# Exploring a minibinder against a PadR-like regulator

The binder covers a mostly helical surface on its target, a PadR-like family transcriptional regulator from Desulfovibrionales. There, several glutamates lie beside a nonpolar patch of isoleucine, alanine and tryptophan.

Target sequence: MSRKVGGGKPQRYVQPSLLMALSDGSSYGYQLIQLIGEYGFLRGDVPPGMIYRHLRQMDEEGVVESRWDSEGDGPAKRVYSITPEGLEILEAWIIHMERQRDALDNFIKRYKKQN

Starting 63-residue minibinder: HPKIDAILKEMDPDDAAEFRRLLARIERKARREGTTVNYLQFVSAFRSGSADVALALMENFLQ

The structures and binding effects described here may be plausible, but all are computed rather than measured. Each trial mutates the best design so far, initially the starting sequence. Residues belong to the binder unless identified as the target's.

## Trial 1

What is A to K at position 45 likely to do to binding? Likely diminish it. A45, in helix 3, rests against target I89, and the variant has no reliable modelled placement. A long, charged lysine probably suits this nonpolar contact poorly.

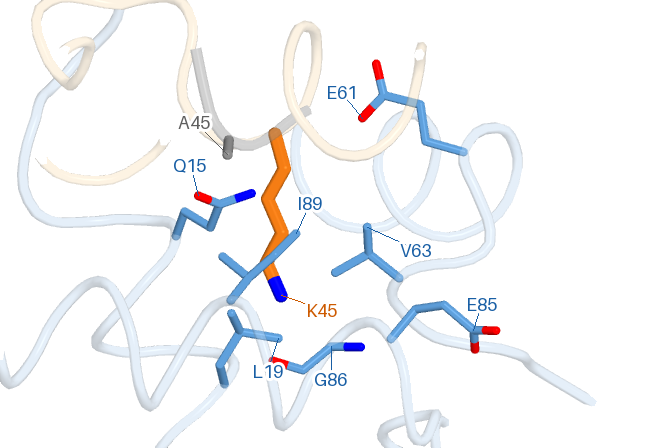
A (gray) to K (orange) at position 45, overlaid on the earlier pose, with target residues including Q15, E61 and I89 in blue. In every panel, a dashed line is a polar contact in that particular model; the text counts only contacts that most of the models share.

## Trial 2

Does the variant with V in place of L at position 40 retain less affinity than the best design so far? Yes, it is predicted to retain less. L40, in helix 3, lies against target E61. With the shorter, beta-branched valine, the binding arrangement is uncertain, leaving the cause unclear.

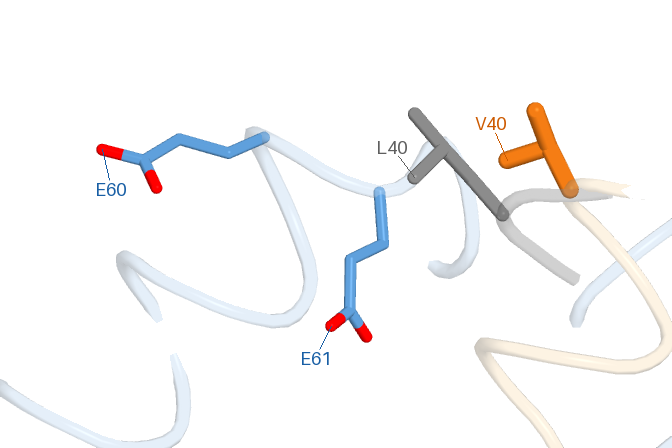
L to V at position 40, beside target E60 and E61.

## Trial 3

Suppose A to L at position 51 were present. Would this be a poorer binder? No, it is predicted to be about as good. Neither side chain at this helix 4 position steadily touches the target, so the added bulk apparently goes unused. A51 stays.

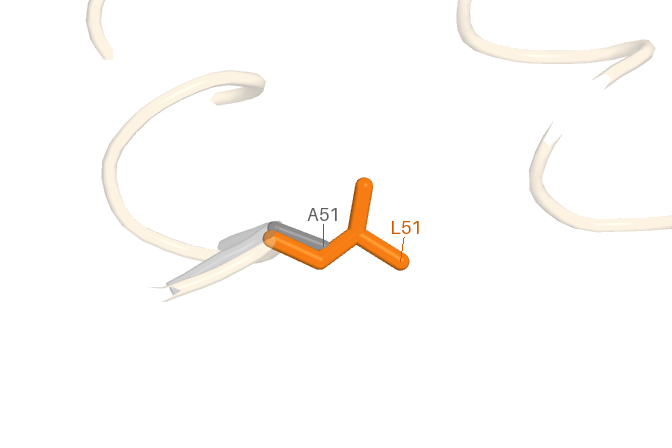
A to L at position 51, with no target residue close enough to draw.

## Trial 4

Rank M to T at position 11 against the best design so far: which binds more strongly? The existing design, in the prediction. M11 sits in a loop without lasting target contact, yet the variant cannot be placed reliably. The contacts do not explain this.

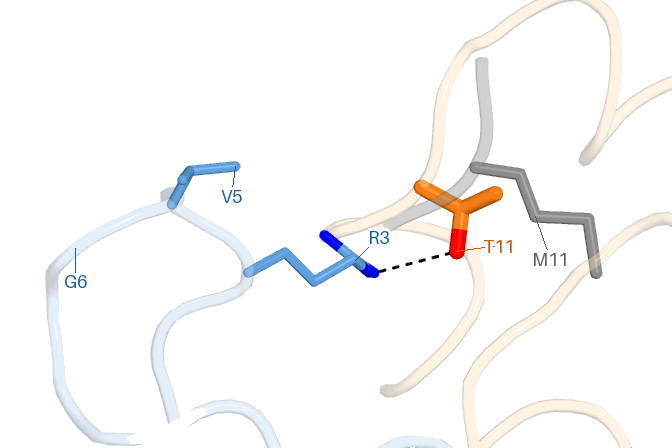
M to T at position 11, with target R3, V5 and G6.

## Trial 5

Does L to V at position 57 make the association less stable? Yes, its predicted stability falls. L57, in helix 4, leans on target E88 and I89, whereas the variant finds no convincing fit. Valine is also nonpolar but may lack the shape to fill this space.

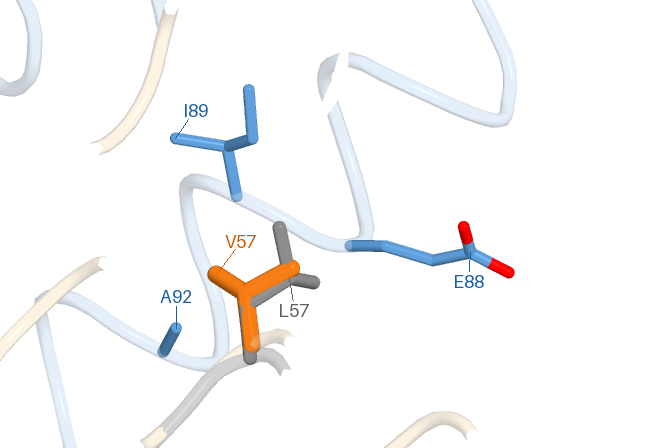
L to V at position 57, overlaid on the earlier pose near target E88, I89 and A92.

## Trial 6

Does A to I at position 56 strengthen the binder's hold? Yes, predicted binding is far stronger. From helix 4, alanine reaches only target A92, while isoleucine also meets target I95, H96 and R99. The broader packing appears to outweigh the loss of a salt bridge between E59 and target R99. I56 is carried forward.

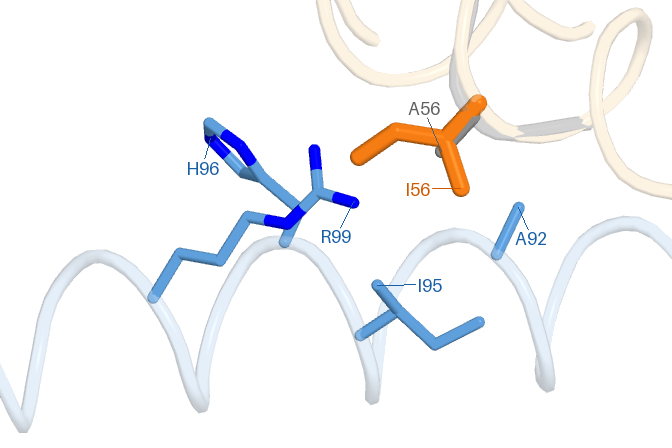
A to I at position 56, with target A92, I95, H96 and R99.

## Trial 7

What is L to K at position 40 likely to do to binding? Likely weaken it. Leucine's packing against target E61 gives way to glancing contact with target E60 and E61. Although the charges are complementary, no salt bridge appears.

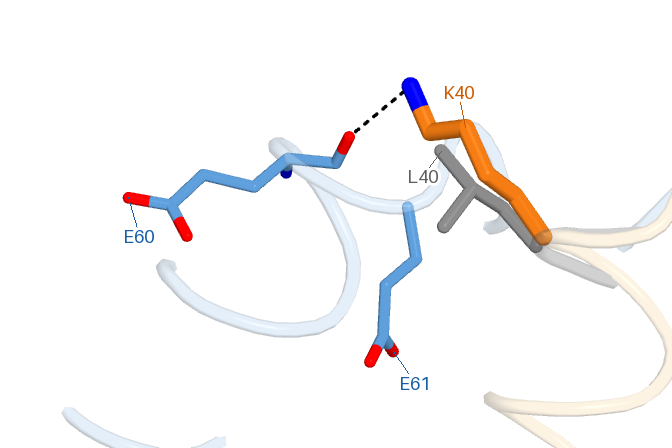
L to K at position 40, beside target E60 and E61.

## Trial 8

Does S to N at position 44 leave less affinity than the best design so far has? Yes, far less is predicted. S44, in helix 3, hydrogen bonds to target Q15 and E61, and the variant has no dependable placement. Asparagine is polar too, but may be too large to reproduce that geometry.

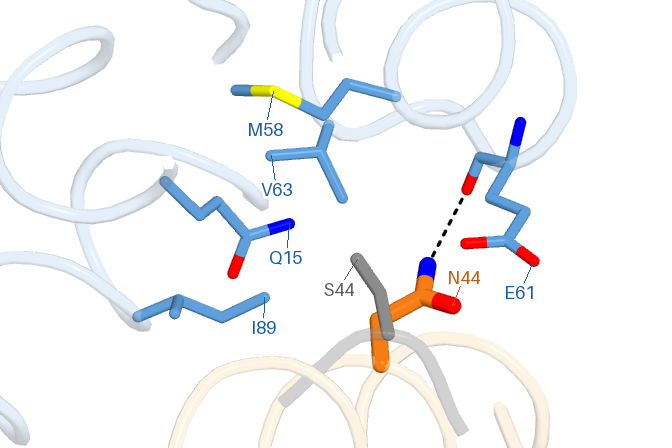
S to N at position 44, near target Q15, M58 and E61.

## Trial 9

Suppose E to K at position 10 and Q to R at position 41 were present. Would this be a poorer binder? Yes, a far poorer one is expected, with no clear binding arrangement. E10, in helix 1, lacks steady target contact. Q41, in helix 3, hydrogen bonds to target E88 and the backbone of target E85. Disrupting those bonds is a plausible cause, though neither mutation is tested alone.

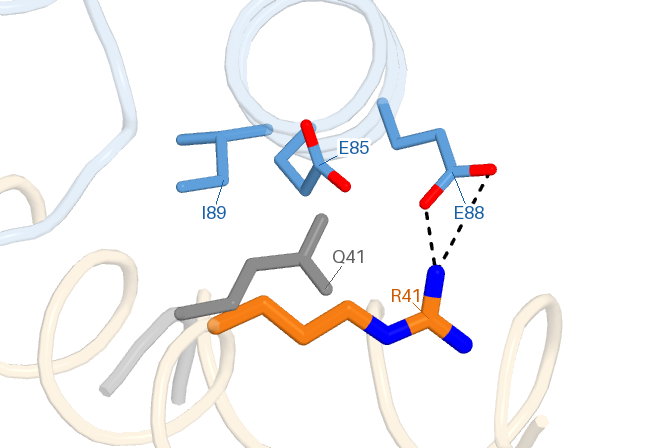
Q to R at position 41, with target E85, E88 and I89.

## Trial 10

Rank F to L at position 46 plus N to D at position 60 against the best design so far: which binds more strongly? The existing design is predicted to. Position 46, in helix 3, makes no steady target contact either way. Position 60, in helix 4, loses its faint touch on target A92 and I95. Elsewhere, S48 shifts its packing from target Q15 to target W93, S44 gains target V63, and F61 loses target E88. Neither mutation can be singled out.

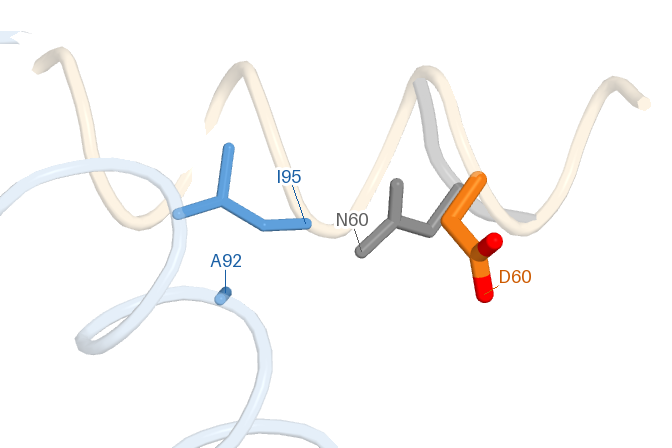
N to D at position 60, near target A92 and I95.

## Trial 11

Does A to Q at position 45 make the association less stable? Yes, much less stable in the prediction. Alanine's methyl group sits against target I89, and glutamine leaves the complex poorly defined. Since neutral glutamine and charged lysine both lose ground, crowding seems likely.

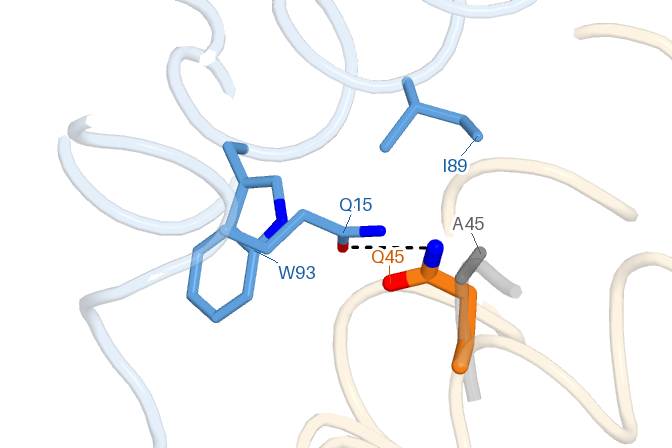
A to Q at position 45, with target Q15, I89 and W93.

## Trial 12

Do L to F at position 40 and Q to S at position 41 strengthen the binder's hold? No, modelled binding gets far weaker, and the placement becomes unreliable. The original pair contacts target E61, E85, E88 and I89. Serine may be too short for glutamine's hydrogen bonds, but the bulky phenylalanine could also contribute.

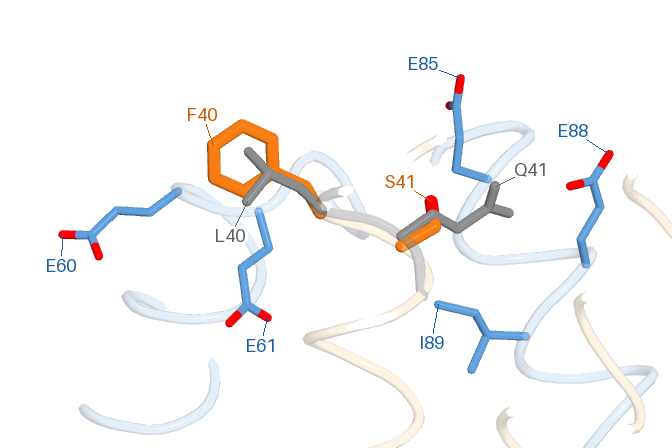
L to F at position 40 and Q to S at position 41, near target E61, E85 and E88.

## Trial 13

What is D to E at position 52 likely to do to binding? Likely nothing. Both acidic side chains rest on target H96 from helix 4, and the extra length brings no new partner. D52 stays.

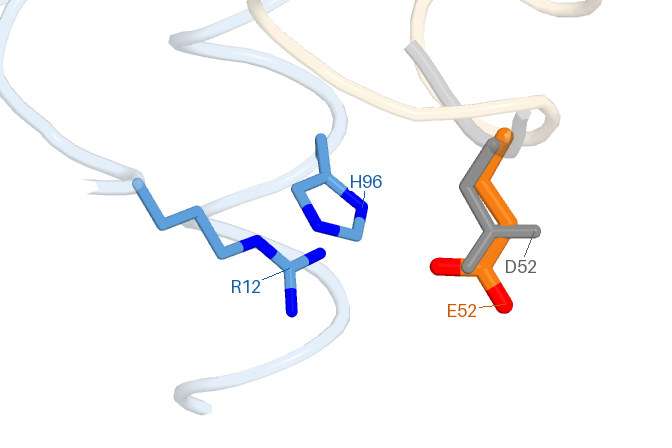
D to E at position 52, with target R12 and H96.

## Trial 14

Does the variant with N to K at position 38 and F to L at position 61 retain less affinity? No, it is predicted to hold more. Loop residue N38 only grazes target E85, while lysine lies against it and forms a salt bridge. In helix 4, leucine keeps little of phenylalanine's contact with target E88. The charge pair may explain the gain, though its effect is not isolated. Both mutations are carried forward.

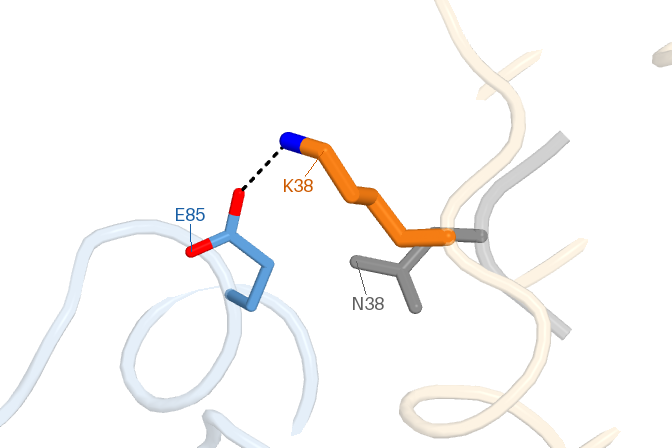
N to K at position 38, beside target E85.

## Trial 15

Suppose L to M at position 57 were present. Would this be a poorer binder? Yes, according to the prediction. Leucine now contacts target E88; methionine adds target I89 and A92, and S48 gains a hydrogen bond to target W93. These gains do not explain the decline, though the valine result also suggests that leucine's particular shape matters.

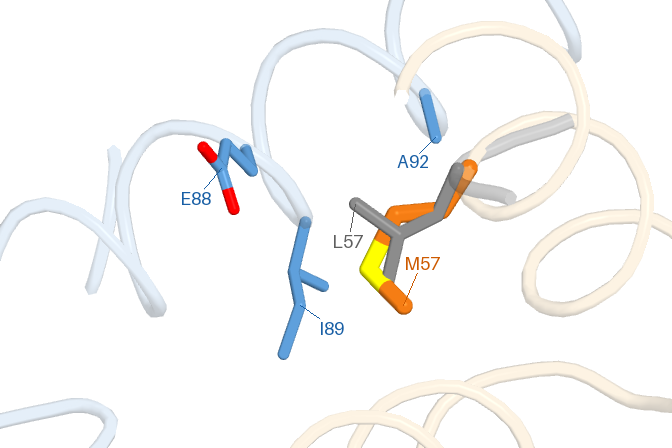
L to M at position 57, with target E88, I89 and A92.

## Trial 16

Rank S to G at position 50 against the best design so far: which binds more strongly? The variant is predicted to be stronger. This loop position loses its slight contact with target H96. However, R47 now meets target Q57 and forms a salt bridge with target E61, while S48 hydrogen bonds to target W93. Glycine's backbone freedom may let helix 3 settle more favorably. G50 is carried forward.

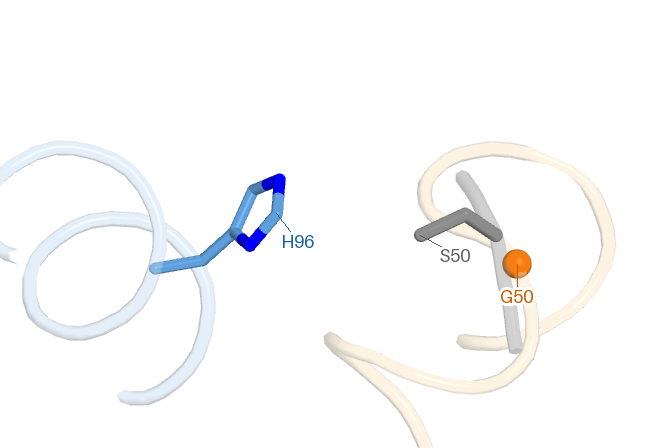
S to G at position 50, near target H96.

## Trial 17

Do A to R at position 17 and L to G at position 40 make the association less stable? No, computed stability is about the same. Position 17, in helix 2, has no steady target contact before or after. Glycine only brushes target E61, while S44 gains contact with target V63. Why this pair tolerates losing leucine, when valine and lysine fare worse, is unclear. Neither mutation is kept.

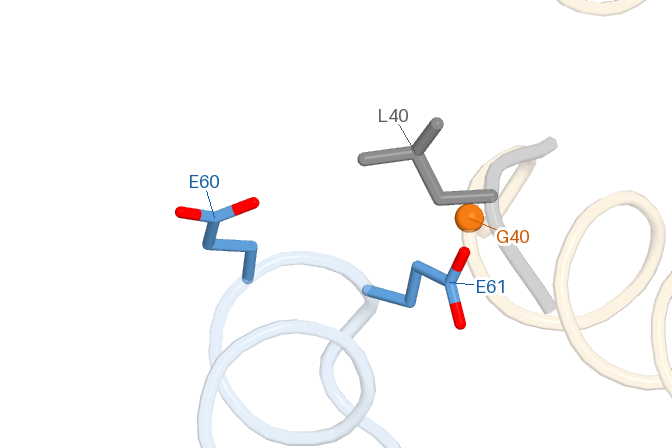
L to G at position 40, beside target E60 and E61.

## Trial 18

Do R to D at position 47 and V to F at position 53 strengthen the binder's hold? No, predicted binding is far weaker, with no trustworthy placement. Aspartate puts a negative charge where arginine pairs with target E61. In helix 4, phenylalanine may overfill valine's space against target A92, W93 and H96. Either or both could be responsible.

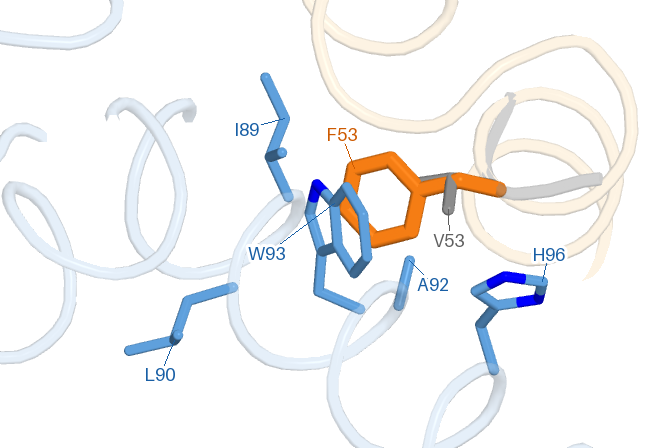
V to F at position 53, overlaid on the earlier pose near target A92, W93 and H96.

## Trial 19

What are A to G at position 45 and G to A at position 49 likely to do to binding? Likely diminish it greatly, leaving the arrangement uncertain. Glycine removes the methyl group that meets target I89 and may loosen helix 3. Alanine adds bulk where G49 skims target R12 and W93. Their effects cannot be separated.

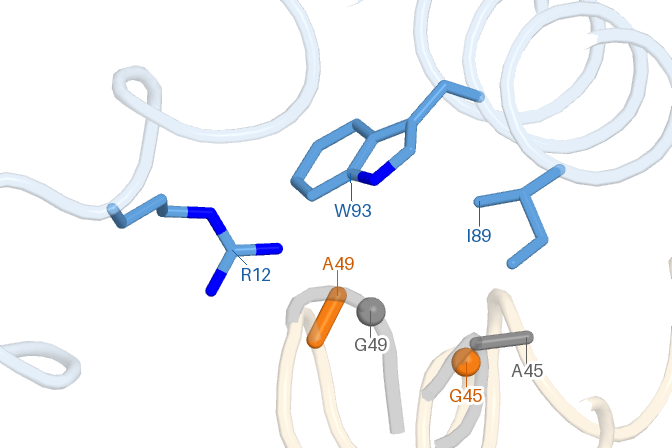
A to G at position 45 and G to A at position 49, with target R12, I89 and W93.

## What does this target want from a binder?

The best design overall comes from trial 16 and carries K38, G50, I56 and L61. It is predicted to bind far better than the start, with a confidently modelled interface.

Final sequence: HPKIDAILKEMDPDDAAEFRRLLARIERKARREGTTVKYLQFVSAFRSGGADVALILMENLLQ

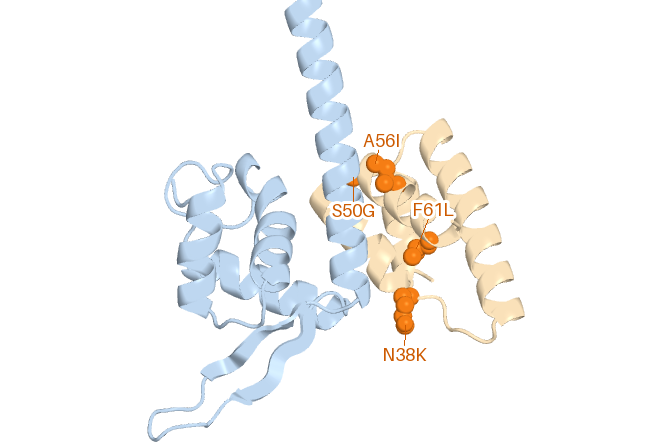
The final complex, with the target pale blue, the binder pale orange and side chains that differ from the start as orange spheres.

Along helix 3, the predictions favor a close fit: glutamine at 41 bonding to target E85 and E88, a small serine at 44 bonding to target Q15 and E61, alanine at 45 against target I89, and serine at 48 bonding to target Q15 and W93. Positive side chains at 38 and 47 pair with target E85 and E61, and glycine suits the loop at 50.

Along helix 4, they favor branched nonpolar side chains: valine at 53, leucine at 57 and, most clearly, isoleucine at 56, spanning target A92, I95, H96 and R99.

They disfavor long side chains at 45, asparagine at 44, valine or lysine at 40, valine or methionine at 57, and threonine at 11. Paired mutations also suggest caution about replacing Q41, R47, G49 or V53.